The target is a pentapeptide repeat-containing protein from Methylopila sp. Yamaguchi. Its site is a patch of loops mixing charged, polar and aromatic side chains, and the binder is an antibody Fv. Nothing here is measured: all structures and effects on binding are computed.

Target sequence: MLARYARGERSFQETDTEDPEVLGLDEAILAGADFSRSFLVGSFRRADLRGASFHKANVKTCDFSYADLSHADFRGAAIDATIFQGANLFGARFAGASSQGHEMADGEFPDQ

Starting Fv: VH: QVQLQQSDAELVKPGASVKISCKASGYTYTNVYIHWVKQKPEQGLEWIGYIIIELGTTKYNEKFKGKATLTADKSSSTAYMQLNSLTSEDSAVYFCKMNPGDYWGQGTTLTVSS VL: DIVMTQSQKFMSTSLGNRVSVTCKASQNVIHLVAWFQQKPGQSPKTLIYSASDRHSGVPDRFTGSGSGTDFTLTINNVQSEDLAEYFCQQILSYPETFGGGTKLEIK

Structure prediction before any mutation:
């Protein structure tokens, strides 16, 4: 993934990180990466995810603590137990994202 | 009201170092990025890097590695940029910019006199 | 590095007119473009973020549009206080990079 990104690849749609592998992408440079409709499990602590797409992605339990998620797209994403502590969410979008049965409204942000 | 207050203009000799400050106030964010930008007269703008005040984590433009050193004091919400081995090419106005919100400081003019 | 090109260095217009400032990215930057205004002797002021979202307190006569590689800042009903230089900036990729600027004169 990171080597592909470094070579200019930005589409990682429908990426599946199921057992036995858990993502370890702390501090990764992934601005503009497209994870639409992916099933992601793991850590993005302090990652650069500016403008990344998680559109309709399953990111349940992912750790985005202190990540730069400015302008990121989480519309329609599953975010149950997803951690956003200290993340930069400026301009990020969560309309239609779901957490434990709650569907997010336009302009709503998850707890940090 | 968010405010970025930068330190006063500096006049220095070639070969010296300078430390420019940027004090952020008027916000409630817990994860503040302070970016630094160089502007020379009649020239474009160059991104130098950022620091995350709460964590001390930095990112640099490769062009400025070794030239600029970014630090922060979390307790005072103040970011610092030290510029080393100054030459006339370092004479510029230096801005800090805050994310979230894209708020700009007033700028600090650095003059390196030969 | 992503190169941001503002092909018009100078523009001149009259009060009440509409002007468009353009910016072209050397590669796809999605919507991650900001526009800022810098009046002579002043610090920059952010006008637009995320290609089209006005910053707090910016008059609605300033609008941003575009995505991908081609971006436009439009100033409707130009006022005398709009005498400034206008810059685009991409924030998708490090190093963040700026357009060369467009100076707007009011006749």
């Amino acid at each position: 993934m990171l080597a592909r990104y470094a070579r200019g690849e930005r589409s990682f749609q429908e990426t599946d990180t199921e057992d036995p592998e858990v993502l370890g992408l702390d501090e990764a440079i992934l601005a503009g990466a497209d994870f639409s409709r992916s099933f992601l499990v793991g850590s993005f602590r302090r990652a650069d995810l500016r403008g990344a797409s998680f559109h309709k992605a399953n990111v349940k339990t992912c750790d985005f603590s202190y990540a730069d998620l400015s302008h990121a797209d989480f519309r329609g994403a599953a975010i149950d137990a997803t951690i956003f502590q200290g993340a930069n969410l400026f301009g990020a979008r969560f309309a239609g994202a779901s957490s434990q049965g709650h569907e997010m409204a336009d302009g709503e942000f998850p707890d940090q | 009201q968010v405010q970025l207050q930068q330190s006063d203009a500096e006049l220095v000799k070639p070969g010296a170092s300078v430390k420019i400050s940027c004090k952020a106030s008027g916000y409630t964010y817990t994860n503040v990025y302070i970016h630094w930008v160089k502007q020379k007269p009649e020239q474009g703008l160059e991104w130098i890097g950022y620091i995350i005040i709460e964590l001390g984590t930095t990112k640099y433009n490769e062009k400025f590695k070794g030239k600029a050193t970014l630090t922060a004091d979390k307790s005072s919400s103040t970011a610092y940029m030290q510029l080393n081995s100054l030459t006339s090419e370092d004479s510029a106005v230096y801005f800090c910019k805050m994310n979230p919100g894209d708020y700009w400081g007033q700028g600090t003019t650095l003059t390196v006199s030969s | 590095d992503i190169v941001m090109t503002q092909s018009q260095k100078f523009m001149s217009t009259s009060l009440g007119n509409r002007v468009s400032v353009t910016c072209k990215a050397s590669q796809n930057v999605i919507h991650l473009v900001a526009w800022f205004q810098q009046k002579p002797g002043q610090s920059p002021k952010t006008l637009i973020y995320s290609a089209s979202d006005r910053h707090s307190g910016v008059p609605d006569r300033f609008t941003g549009s575009g995505s991908g590689t081609d971006f436009t800042l439009t100033i409707n009903n130009v006022q005398s206080e709009d005498l400034a230089e206008y810059f685009c900036q991409q924030i998708l990729s490090y190093p963040e990079t700026f357009g060369g600027g467009t100076k707007l004169e009011i006749k």

Numbering runs sequentially along each chain. Binder residues are marked heavy-chain or light-chain.

## Step 1

Q: Does light-chain Y49->V give better predicted affinity than the starting design?

A: No, poorer. This framework tyrosine rests against target H71 and F90, and with valine the complex cannot be placed reliably. Valine is probably too short to replace the ring.

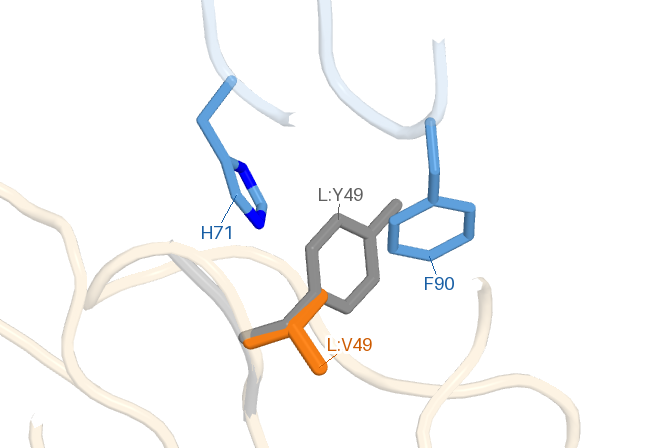
Light-chain Y49->V overlaid on the earlier pose near target H71 and F90, with the old side chain gray, the new one orange and target residues blue. In every panel, a dashed line is a polar contact in that particular model; only those that persist from model to model count as bonds in the text.

## Step 2

Q: What is the predicted verdict on light-chain L92->F?

A: Detrimental. In CDR-L3, the leucine contacts target A31 while its backbone hydrogen-bonds to target R50. The variant's pose is uncertain, perhaps because a rigid ring fits this space less well.

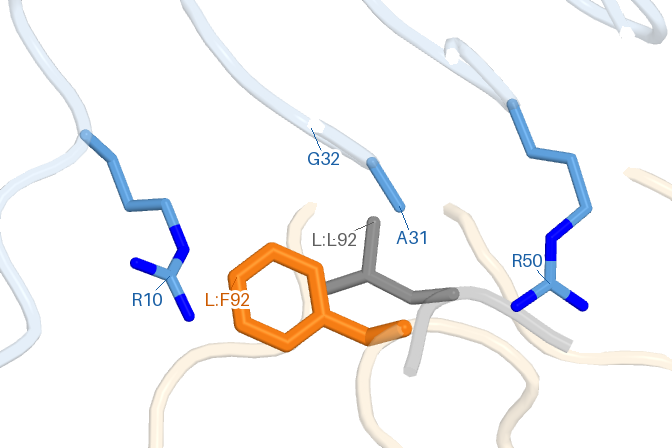
Light-chain L92->F with target R10, A31, G32 and R50.

## Step 3

Q: Which is predicted to bind more strongly, heavy-chain D102->Y or the best design so far?

A: The variant appears stronger. The CDR-H3 aspartate only grazes target F90, whereas tyrosine lies against target H71 and F90 and hydrogen-bonds to H71. Heavy-chain N99 also gains a hydrogen bond to target N88. A ring with a polar tip seems well suited to these aromatic neighbors. The mutation is kept.

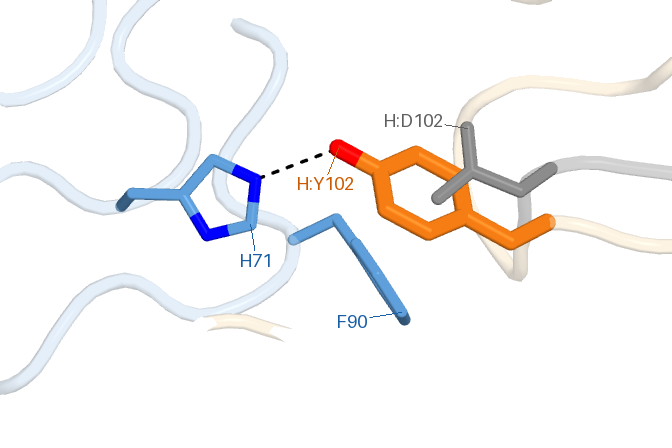
Heavy-chain D102->Y with target H71 and F90.

## Step 4

Q: Is modelled binding enhanced by light-chain L92->R?

A: No, it is greatly diminished, and no dependable pose emerges. Arginine replaces the leucine beside target A31 and brings positive charge near target R50. Like phenylalanine, it may be too large, with repulsion possibly adding to the cost.

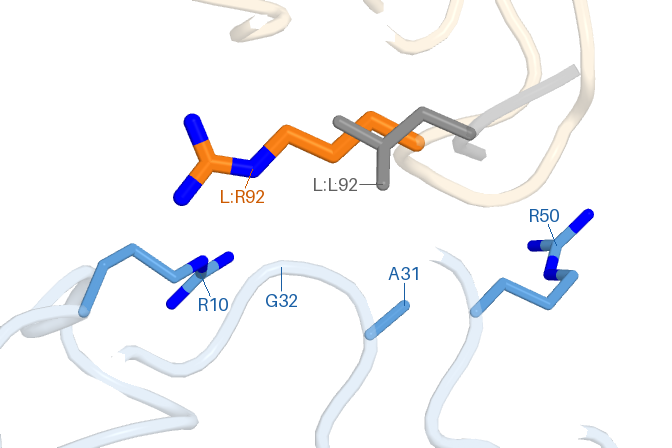
Light-chain L92->R with target R10, A31, G32 and R50.

## Step 5

Q: How does light-chain Y49->E change predicted affinity?

A: It probably lowers it sharply. The tyrosine lies against target F90 in the best design so far, while the variant's placement is unresolved. Glutamate, like valine, lacks the ring, and its charge is likely unwelcome beside a nonpolar surface.

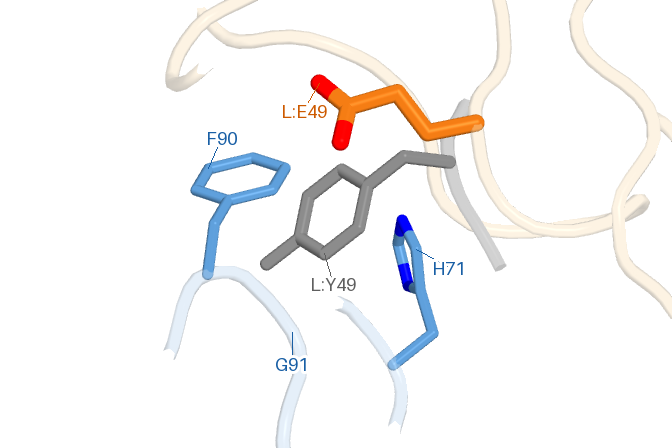
Light-chain Y49->E with target H71, F90 and G91.

## Step 6

Q: Does light-chain Y94->D give better predicted affinity than the best design so far?

A: Yes, better. The CDR-L3 tyrosine leans on target R50, whereas aspartate forms a salt bridge with it. Pairing opposite charges apparently serves this spot better than aromatic packing. The mutation is carried forward.

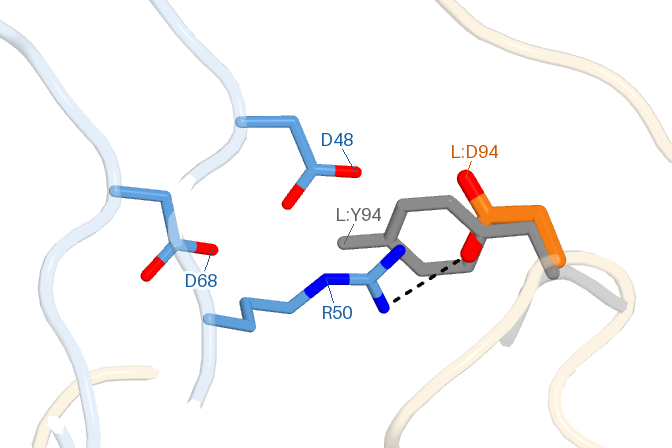
Light-chain Y94->D with target D48, R50 and D68.

## Step 7

Q: What is the predicted verdict on heavy-chain Y102->H?

A: Strongly detrimental. Histidine retains the hydrogen bond to target H71 and the contact with F90, but no longer packs against H71. This suggests that the hydrogen bond is not enough and the larger ring matters.

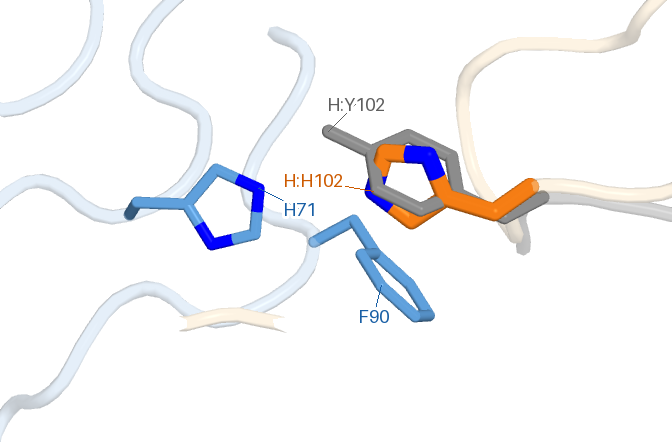
Heavy-chain Y102->H with target H71 and F90.

## Step 8

Q: Which is predicted to bind more strongly, heavy-chain Y33->W or the best design so far?

A: The variant appears stronger. In CDR-H1, tyrosine contacts target D68, while tryptophan spreads across target Y66, A67, D68 and N88. The broader coverage seems to outweigh a lost hydrogen bond from light-chain H31 to the backbone of target H71. The mutation is kept.

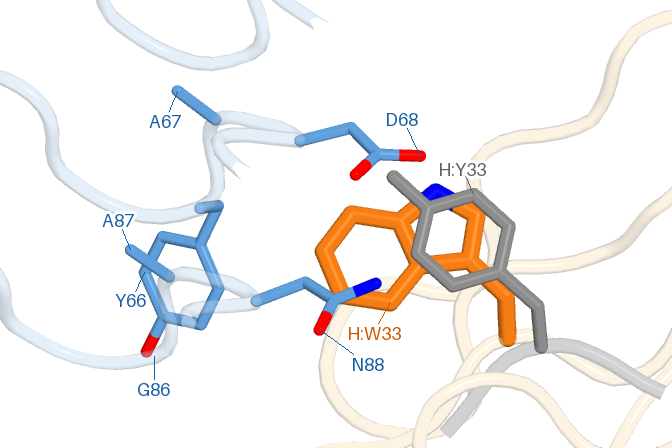
Heavy-chain Y33->W with target Y66, A67, D68, G86, A87 and N88.

## Step 9

Q: Is modelled binding enhanced by heavy-chain G101->R?

A: No, it is greatly diminished. The CDR-H3 glycine hardly meets target F90, and arginine does settle against it. However, heavy-chain N31 loses its packing and hydrogen bond with target G86, and heavy-chain Y102 stops packing against target H71. Adding a side chain may distort the loop or shift the binder.

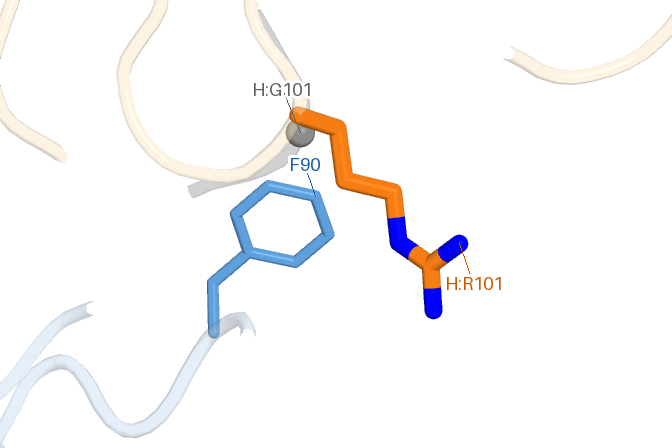
Heavy-chain G101->R with target F90.

## Step 10

Q: How does light-chain I91->M change predicted affinity?

A: It probably leaves it unchanged. Both residues hydrogen-bond to target R50 through the CDR-L3 backbone, which may explain the tolerance. Light-chain Y49 loses contact with target H71 at no evident cost. Isoleucine stays.

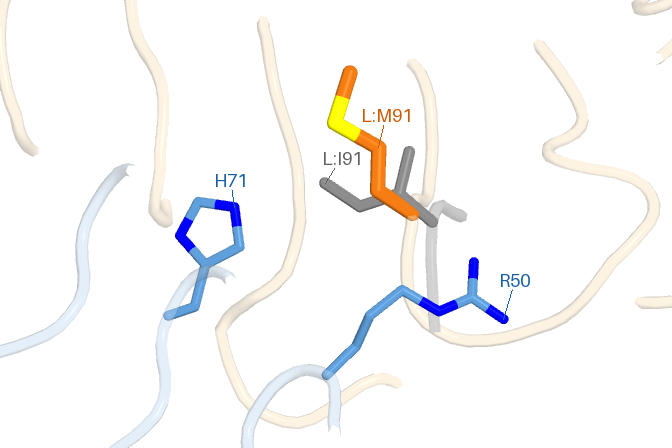
Light-chain I91->M with target R50 and H71.

## Step 11

Q: Does heavy-chain T57->I give better predicted affinity than the best design so far?

A: No, about equal. Threonine and isoleucine both just brush target R46 from CDR-H2, so the extra nonpolar bulk seems to find little to grip. Threonine stays.

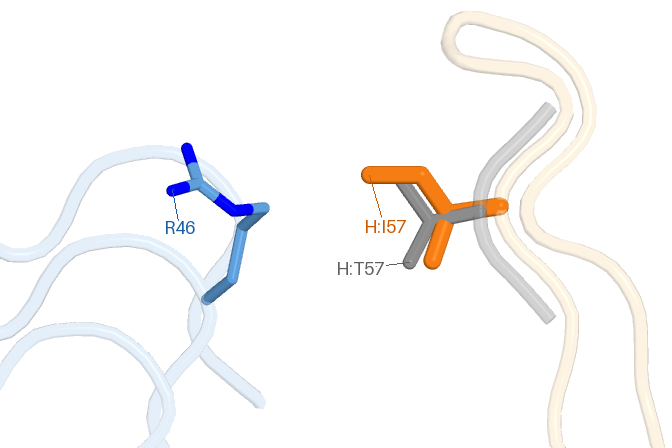
Heavy-chain T57->I with target R46.

## Step 12

Q: What is the predicted verdict on heavy-chain L55->T?

A: Detrimental. The CDR-H2 leucine nestles against target R46 and Y66, while threonine makes no lasting contact. Heavy-chain E54 also loses touch with target Y66. The shorter, more polar side chain probably cannot reach this surface.

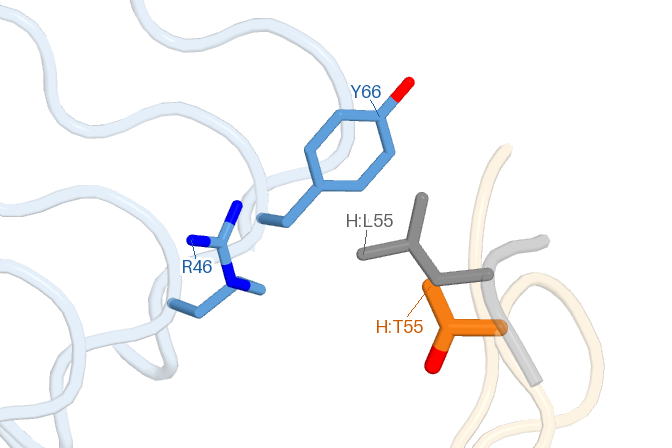
Heavy-chain L55->T with target R46 and Y66.

## Step 13

Q: Which is predicted to bind more strongly, heavy-chain T57->V or the best design so far?

A: Neither; they look equivalent. Valine trades threonine's hydroxyl for a methyl and still only skims target R46, suggesting that the hydroxyl contributes little. Threonine is retained.

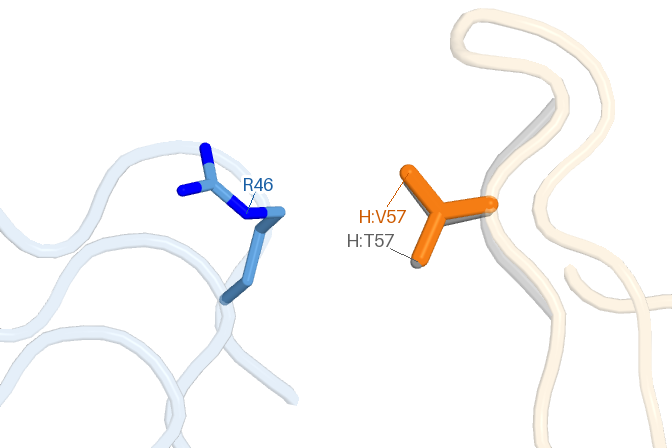
Heavy-chain T57->V with target R46.

## Step 14

Q: Is modelled binding enhanced by heavy-chain N99->M?

A: No, it is diminished. The CDR-H3 asparagine hydrogen-bonds to target N88, which methionine scarcely reaches. Losing the amide that pairs with this polar partner is the likely cause.

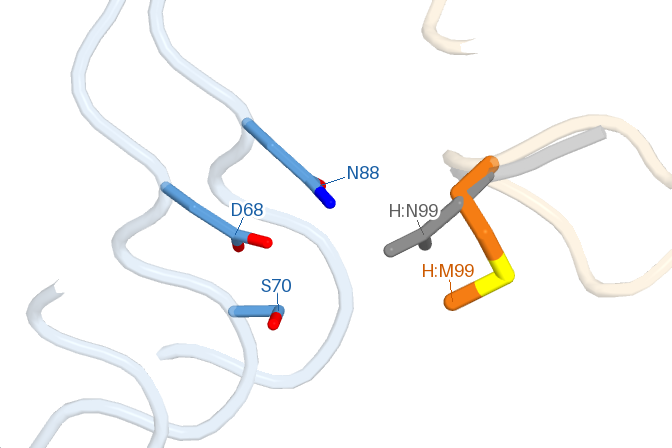
Heavy-chain N99->M with target D68, S70 and N88.

## Step 15

Q: How does heavy-chain Y102->V change predicted affinity?

A: It probably lowers it sharply, and the pose becomes uncertain. Valine has neither a hydroxyl to bond with target H71 nor a ring to cover H71 and F90. As with aspartate and histidine, a smaller residue seems unable to do tyrosine's job.

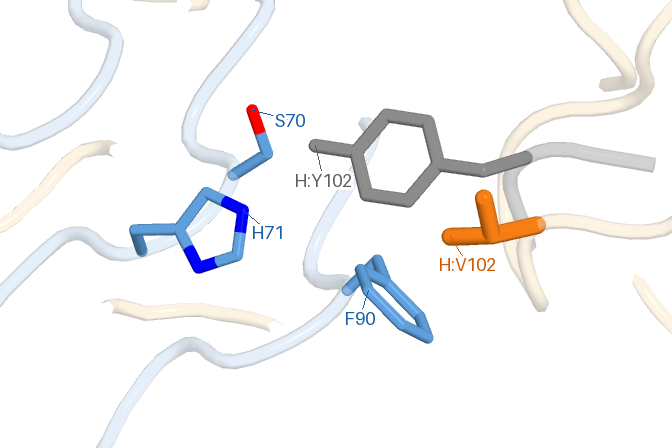
Heavy-chain Y102->V with target S70, H71 and F90.

## Step 16

Q: Does heavy-chain G101->S give better predicted affinity than the best design so far?

A: No, much poorer, with no trustworthy pose. Glycine's faint contact with target F90 does not explain this. Since small serine and large arginine both fare badly, the loop may need glycine's backbone freedom or its lack of bulk.

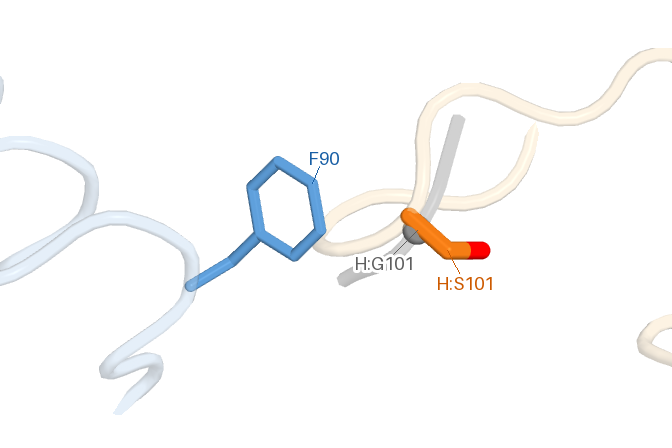
Heavy-chain G101->S with target F90.

## The final design

The best design overall comes from step 8 and combines heavy-chain D102->Y, light-chain Y94->D and heavy-chain Y33->W. It is predicted to bind far better than the starting design, and its interface is modelled with confidence.

Final Fv: VH: QVQLQQSDAELVKPGASVKISCKASGYTYTNVWIHWVKQKPEQGLEWIGYIIIELGTTKYNEKFKGKATLTADKSSSTAYMQLNSLTSEDSAVYFCKMNPGYYWGQGTTLTVSS VL: DIVMTQSQKFMSTSLGNRVSVTCKASQNVIHLVAWFQQKPGQSPKTLIYSASDRHSGVPDRFTGSGSGTDFTLTINNVQSEDLAEYFCQQILSDPETFGGGTKLEIK

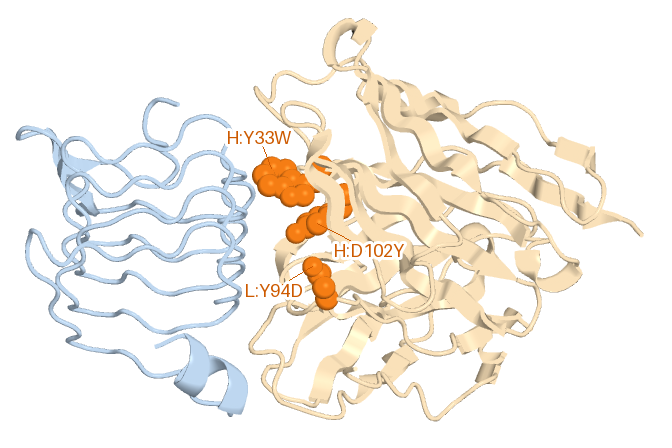
The final complex, with the target pale blue, the binder pale orange and side chains that differ from the start as orange spheres.

## What this target wants

Around target H71 and F90, the predictions favor tyrosines at heavy-chain 102 and light-chain 49, with glycine preserved at heavy-chain 101. Across target Y66, A67, D68 and N88, they favor tryptophan's broad ring at heavy-chain 33. Asparagine at heavy-chain 99 supplies a polar partner for target N88, and leucine at heavy-chain 55 provides nonpolar reach to target R46 and Y66.

At target R50, the predictions favor negative charge: light-chain D94 forms a salt bridge despite nearby target D48, as does the untested light-chain E96. The backbones of light-chain 91 and 92 add hydrogen bonds to R50, and leucine at 92 also fits against target A31. Light-chain 91 tolerates methionine and heavy-chain 57 tolerates isoleucine or valine, without predicted gain.

The predictions argue against shrinking the two tyrosines or heavy-chain L55, removing the amide of heavy-chain N99, adding a side chain at heavy-chain 101, and placing bulky or positive residues at light-chain 92.